Side-chain swaps in a minibinder against a Pseudomonas DUF1934 domain-containing protein

The site on this Pseudomonas DUF1934 domain-containing protein poses a problem of mixed chemistry. Its strands and loops set greasy side chains beside charged ones, with backbone groups in between, and a 79-residue helical minibinder has to accommodate them all. Every structure and outcome here is computed, with each effect taken from a prediction of the interface and none confirmed by experiment.

Target sequence: MRAHEACDGLKDKKTFIATKNGSPLFETDLITVDNQSTYIIIEGSYRLGFREGQSIRLVIDRSTPDGEQTFVPNQRLREVFYLSMAGKHYAKAGTFNSTLDNINLKYRLNFKLTFNTHAEDIEVDLVIP

Starting binder: MEKLTPEKLRALRKLMKKLKPEDRKIGNEEYLKKLPAEKVIEFVKVLFDVDDEEAREMYKENPEYVISAISLAMRRAAQ

Folding the sequences together gives this model.
């Protein structure tokens, strides 16, 4: 019984885990979800308000089919950018896997994308329960 | 301190109330880019907890980072 209660508590947490070129980049529970009519905008932010701050924002169409797909800018997963002291960098290529429950507003998304800045591969695994 | 504190969010909301009302544009980077630099500097000082001189240097060094960080912080403050 006590173990069941702890597990239930973990099910309700938003998670956002980012790696860069196979190494940890950041992990955060500071996640903003903007539920618009045709799009979902999700941002994970780490150390916002510090020079070392980082964030990743994505925009995904609600109509995106579940499952793995190729990332094509301005389609389905429409844009992803990485923000750091080095600037703001948009994803160019890669793949993603998403499951969008538009009725309950619950989302799972995992992507691996290549960005403009010198073959940087950023992977994100996020859950909006 | 690794998170945006409640005190900082309140200070940001006070600065936001001094801007023209724009319900759909809160945290909009396009809007922020149109502000006089002096207004942007006010946000930088609050968000990054730096003095006027350092805020101006940060904005000069990387205006895109500064604007994007302020945009995200304003959206957080508006929630």
């Amino acid at each position: 019984m006590r173990a069941h209660e702890a597990c239930d508590g973990l099910k309700d947490k938003k998670t956002f885990i980012a790696t860069k070129n196979g190494s940890p980049l950041f992990e955060t529970d500071l996640i903003t979800v903007d539920n618009q009519s045709t799009y979902i905008i999700i941002e994970g932010s780490y150390r916002l308000g510090f020079r070392e701050g980082q964030s990743i924002r994505l925009v995904i169409d609600r109509s995106t089919p579940d499952g793995e797909q190729t990332f094509v800018p301005n389609q389905r997963l429409r844009e992803v950018f990485y923000l750091s002291m080095a600037g703001k960098h948009y994803a160019k290529a890669g793949t993603f896997n998403s499951t969008l429950d538009n009725i309950n507003l619950k989302y799972r998304l995992n992507f691996k994308l290549t960005f403009n800045t010198h073959a940087e591969d950023i992977e994100v695994d996020l859950v909006i329960p | 301190m690794e998170k945006l504190t409640p005190e900082k969010l309140r200070a940001l909301r006070k600065l936001m109330k001094k801007l023209k009302p724009e319900d759909r544009k809160i945290g909009n980077e396009e809007y922020l880019k149109k502000l006089p630099a002096e207004k942007v500097i006010e946000f930088v000082k609050v968000l990054f907890d730096v003095d006027d001189e350092e805020a101006r240097e940060m904005y000069k060094e990387n205006p895109e980072y500064v604007i994007s960080a302020i945009s995200l912080a304003m959206r957080r403050a508006a929630q």

Each variant makes one swap in the template, which is the best design up to that point, and is compared with it.

Q: What happens with E54D, in the binder's fourth helix?

A: Computed binding goes down sharply. E54 only grazes target R51, and with aspartate the model cannot place the binder reliably. The swap keeps the charge but shortens its reach, which may matter near the arginine, though so faint a contact does not explain so large a loss. The starting design remains the template.

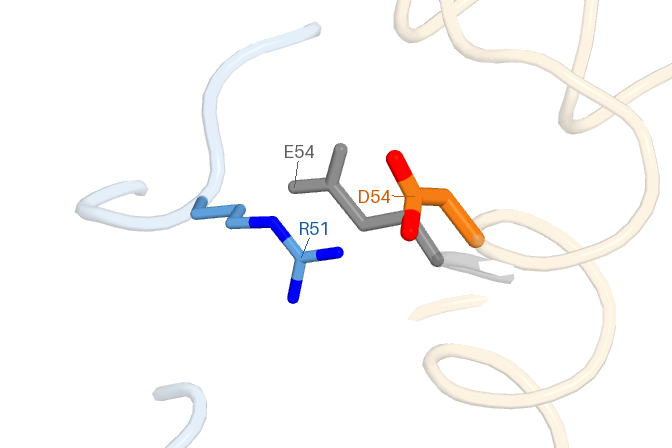
The E54D swap beside target R51, with the old side chain gray, the new one orange and target residues blue. These views use one predicted model apiece and draw its polar contacts as dashes; only those that persist from model to model count as bonds in the text.

Q: How does M58K, one turn along the same helix, fare?

A: It brings a large drop in computed binding and is discarded. M58 rests against target R51, whereas the lysine variant has no trustworthy docked position. A plausible reason is that lysine puts a positive charge beside a positive arginine, where methionine offers a neutral, flexible surface.

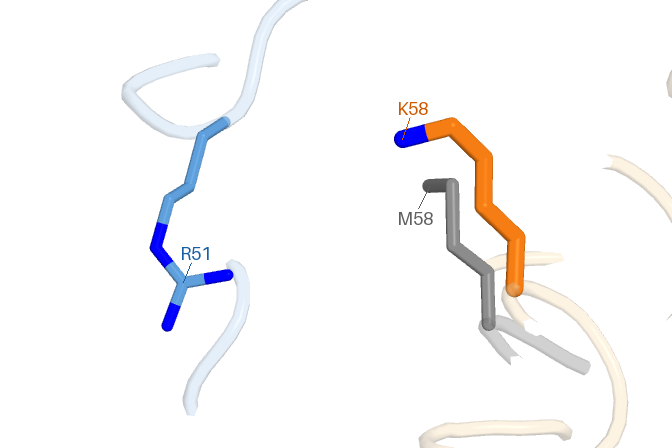
M58K, shown with target R51.

Q: What does L4F do in the loop at the binder's N-terminus?

A: Computed binding goes down, so leucine stays. L4 just brushes target L48, and phenylalanine makes fuller contact with it. That pairing of hydrophobic groups looks reasonable, and the contacts do not account for the decline.

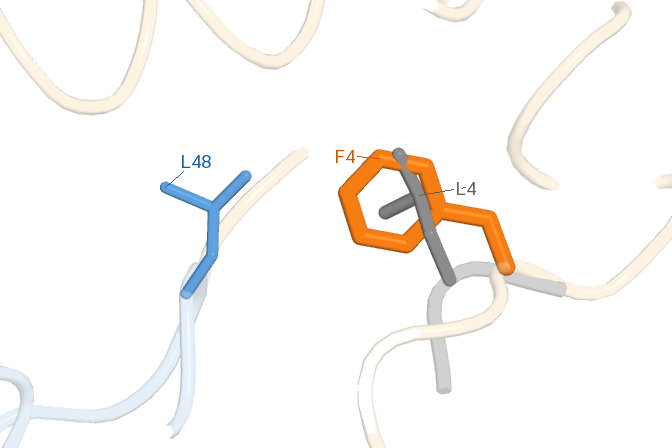
L4F near target L48, with the old binder laid onto the new pose.

Q: What follows from E61S, in the fourth helix?

A: Computed binding falls a long way. E61 forms a salt bridge with target R51 and lies against target M85. Serine has neither the charge for the first role nor the length for the second, which probably explains why no dependable arrangement of the complex emerges. The template keeps its glutamate.

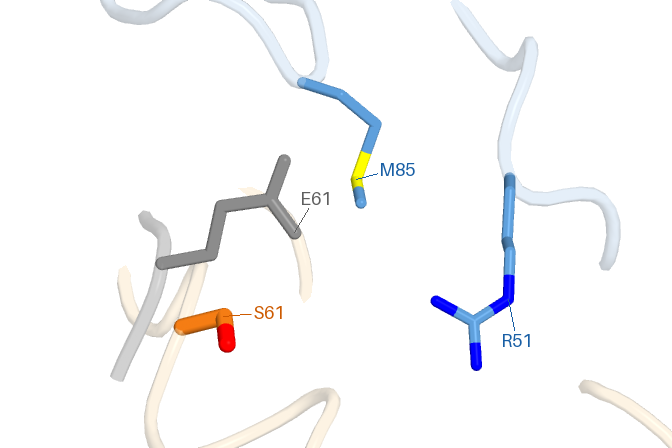
E61S with target R51 and M85.

Q: What is the effect of K8P, in the first helix?

A: The variant lowers computed binding and is set aside. K8 has no consistent contact with the target, yet with proline the binder's placement becomes uncertain. Proline lacks the backbone NH that a helix uses for hydrogen bonding, so the cause may be a distortion of the binder itself.

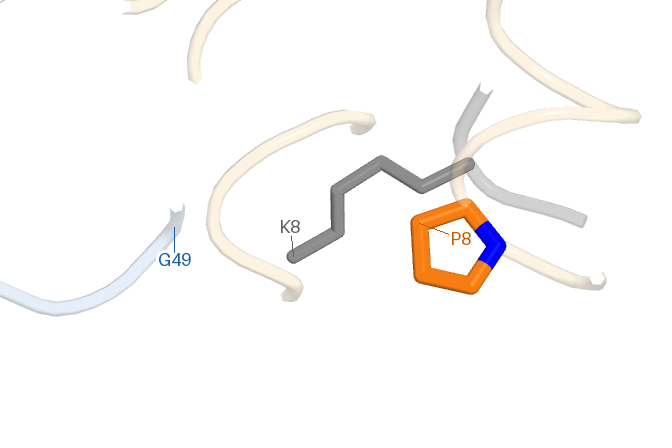
K8P, with target G49 drawn.

Q: How does Y65F, in the fifth helix, compare with the template?

A: Computed binding goes up. Y65 hydrogen-bonds to the backbone of target F50 while touching target L83, S84 and M85. Phenylalanine gives up that bond and settles against target G53, S84 and M85. The ring appears to be the useful part, and without a hydroxyl to accommodate it may sit more comfortably by the glycine. This variant becomes the template.

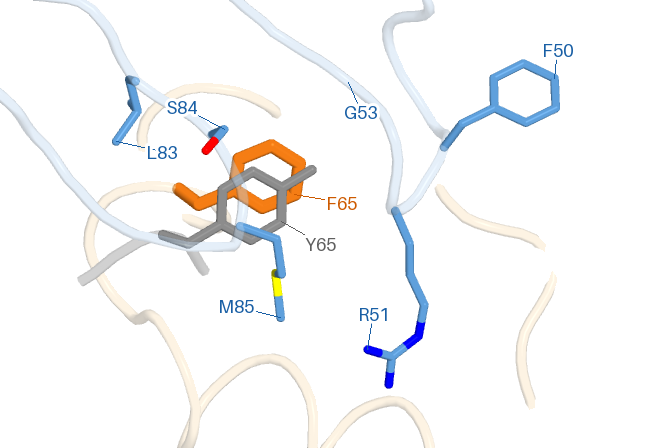
Y65F among target F50, R51, G53, L83, S84 and M85.

Q: What comes of N62Y, in the loop between the fourth and fifth helices?

A: Computed binding declines, and the swap is not kept. N62 hydrogen-bonds to the backbone of target S84 and M85; tyrosine merely leans on M85. Binder E61 also loses its hold on target R51 and M85, and target K88 trades a salt bridge with binder E64 for one with binder E29. The small amide seems to fit this stretch of backbone in a way the bulky ring cannot.

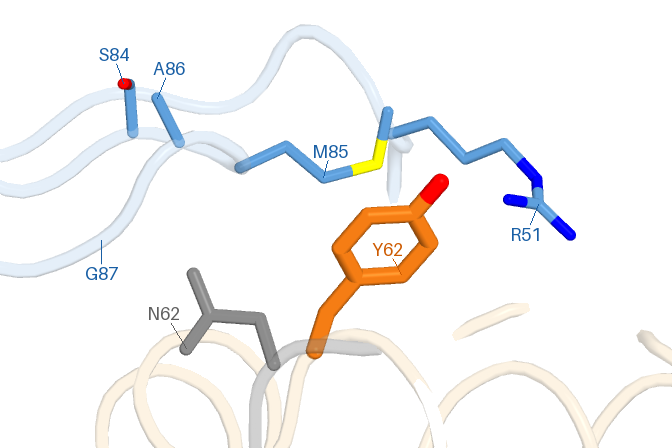
N62Y beside target R51, S84, M85, A86 and G87.

Q: Where does L72Q, in the fifth helix, leave the design?

A: Computed binding is essentially unchanged, so the template retains leucine. Both side chains touch target E43 and L48. Glutamine adds a hydrogen bond to target S45, and binder R75 gains a salt bridge with target E43. These polar gains may simply offset the loss of leucine's hydrophobic surface.

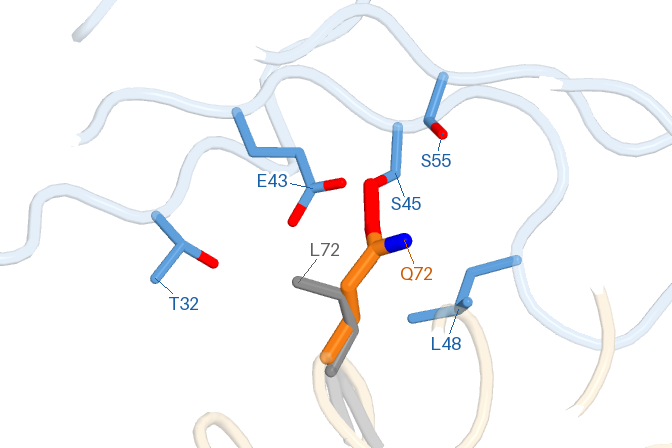
L72Q with target T32, E43, S45, L48 and S55.

Q: What does M58F do in the fourth helix?

A: It sends computed binding down, and methionine stays. Phenylalanine meets target R51 and M85 just as methionine does, but binder E61 loses contact with both, including its salt bridge. New salt bridges elsewhere, such as binder R75 with target E43, do not make up the difference. The rigid ring may crowd E61; together with the lysine result, this suggests that position 58 needs to be both neutral and pliable.

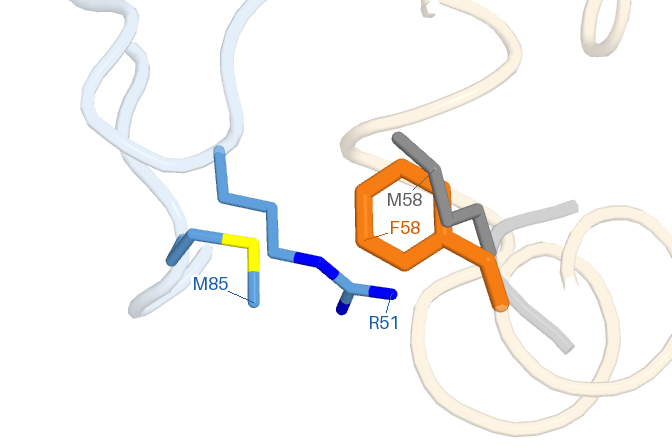
M58F against target R51 and M85.

Q: How does the design respond to A73Y, in the fifth helix?

A: Computed binding goes down steeply, and the variant is dropped. A73 is at the edge of contact with target L48. Tyrosine reaches that leucine properly, and binder A69 comes to touch it too. These gains do not explain the loss, though a large ring in place of a methyl group could strain the binder's own packing.

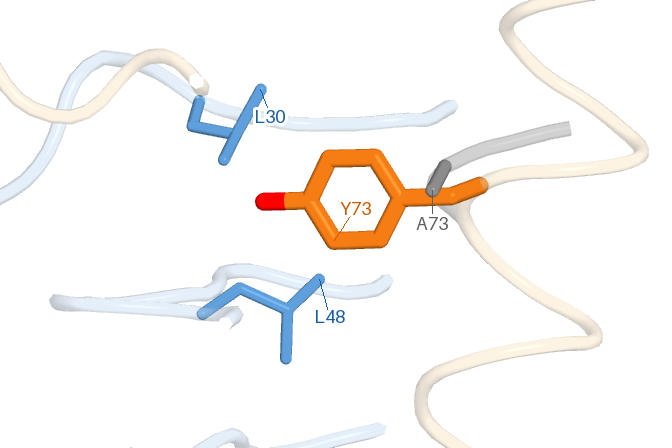
A73Y near target L30 and L48.

Q: What about F48Y, in the binder's third helix?

A: The result is a large fall in computed binding, so phenylalanine remains. Either ring lies against target G49 and F50, but in the tyrosine variant binder E61 separates from target R51 and M85. The added hydroxyl may be hard to accommodate in this snug spot, shifting the binder enough to break that salt bridge.

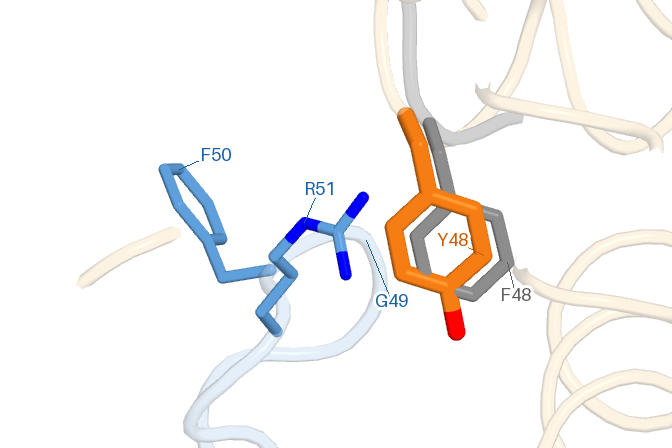
F48Y with target G49, F50 and R51.

Q: What is the outcome of E2N, in the N-terminal loop?

A: Computed binding rises. E2 touches target R47 and forms a salt bridge with it, while asparagine lies against target L30 and L48 instead. Binder K3 now makes a backbone-to-backbone hydrogen bond with target L48 and contacts target G49, and binder L72 shifts from target E43 to L30. Giving up the charge pair apparently frees the binder's tail to lie along the target loop. The template now carries both Y65F and E2N.

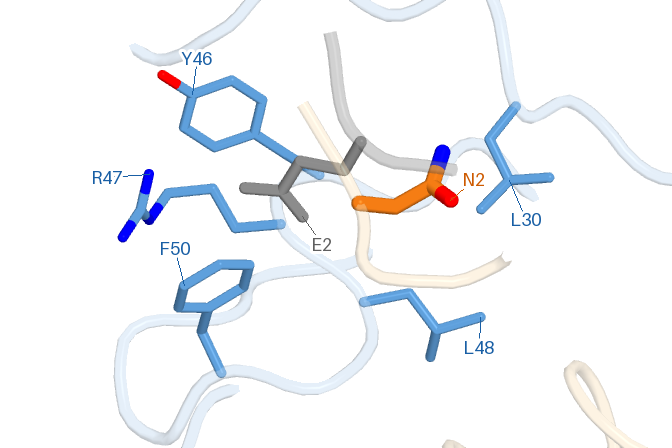
E2N among target L30, Y46, R47, L48 and F50.

Q: What does N62Y do in this template?

A: Computed binding goes down here too, and asparagine is retained. Tyrosine again touches target M85 but forfeits the hydrogen bonds to the backbone of S84 and M85. Binder E61 loses target R51 and M85, and binder M58 also leaves M85. Binder E54 picks up a salt bridge with R51, which does not appear to compensate.

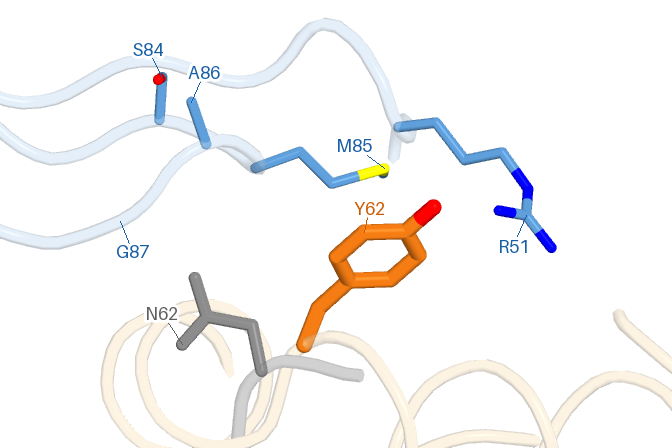
N62Y in the E2N background, with target R51, S84, M85, A86 and G87.

Q: How does E64K, early in the fifth helix, turn out?

A: Computed binding drops heavily. E64 forms a salt bridge with target K88, and with lysine in its place the model finds no convincing way to dock the binder. Reversing the charge most likely turns an attraction into a repulsion. The template is unchanged.

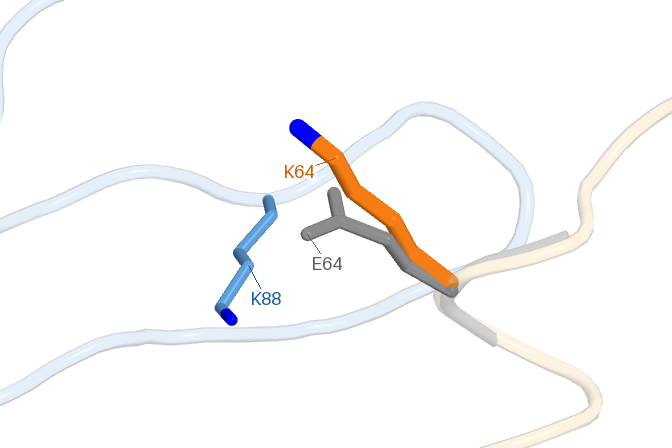
E64K beside target K88.

Q: What happens with F65Y, which returns tyrosine to the fifth helix?

A: Down goes computed binding, so phenylalanine is kept. Both rings touch target G53, L83, S84 and M85, and tyrosine adds hydrogen bonds to the backbone of target F50 and G53. Meanwhile binder M58 loses target M85, and binder L72 loses target L30. Satisfying the hydroxyl may cost packing elsewhere, and the preference for phenylalanine holds in both backgrounds.

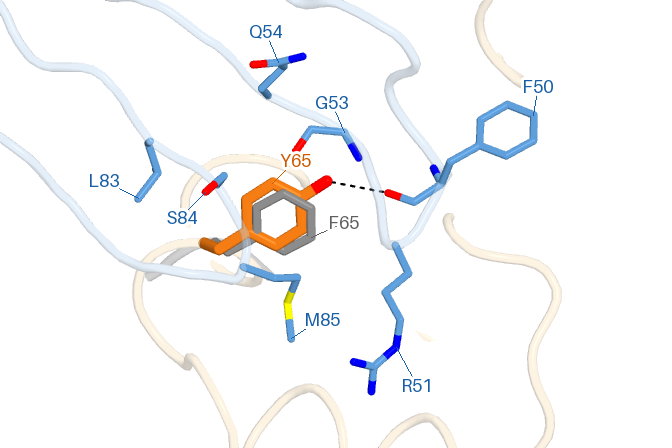
F65Y among target F50, R51, G53, Q54, L83, S84 and M85.

Q: What does L72E do in the fifth helix?

A: Computed binding goes down, and the swap is not adopted. L72 contacts target L30, T32 and L48. Glutamate keeps L48 and hydrogen-bonds to T32, but it leaves L30 and brings its negative charge near that of target E43. Since the similarly shaped but neutral glutamine is tolerated in the earlier template, charge is the likelier problem.

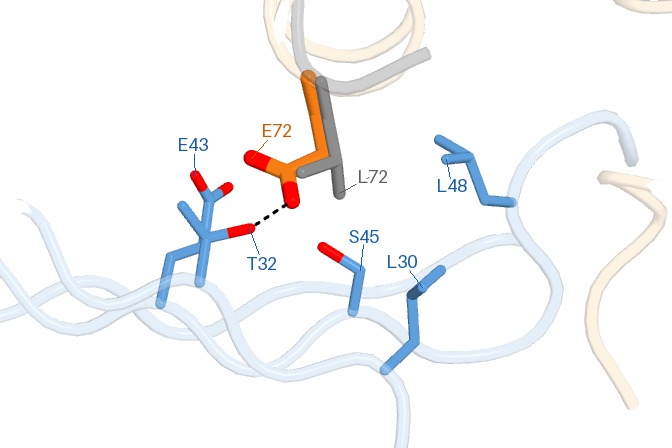
L72E with target L30, T32, E43, S45 and L48.

The best design overall is the starting binder with Y65F and E2N. Its computed binding is far above that of the start, and its interface is predicted with confidence.

Final binder: MNKLTPEKLRALRKLMKKLKPEDRKIGNEEYLKKLPAEKVIEFVKVLFDVDDEEAREMYKENPEFVISAISLAMRRAAQ

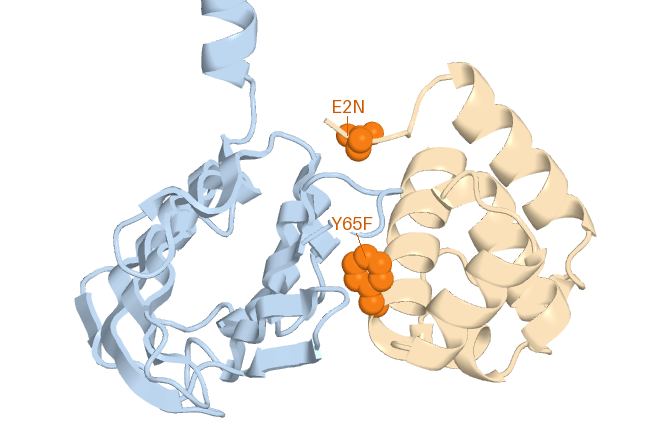
The whole final complex, with the target pale blue, the binder pale orange and the side chains that differ from the start as orange spheres.

For this target, the predictions favor plain phenylalanine rings at binder position 48, against target G49 and F50, and at position 65, against target G53 and L83 to M85. Around target R51 and M85 they favor a flexible, neutral methionine at 58, glutamates at 54 and 61, and an asparagine at 62 that can bond to the target's backbone. Binder position 64 does best with a negative charge facing target K88. At binder position 2, asparagine is preferred to glutamate, with the tail following the target's R47 to F50 loop, and position 72 accepts uncharged leucine or glutamine. Salt bridges from binder E29 to target R57 and from binder R75 to target E43 also appear in the final model, though no swap tests them directly.

The predictions argue against lysine at binder positions 58 and 64, glutamate at 72, shorter side chains at 54 and 61, and proline at 8. They also disfavor new aromatic bulk at 4, 58, 62 and 73, and a hydroxyl on the ring at 48 or 65, even where the change adds a contact of its own.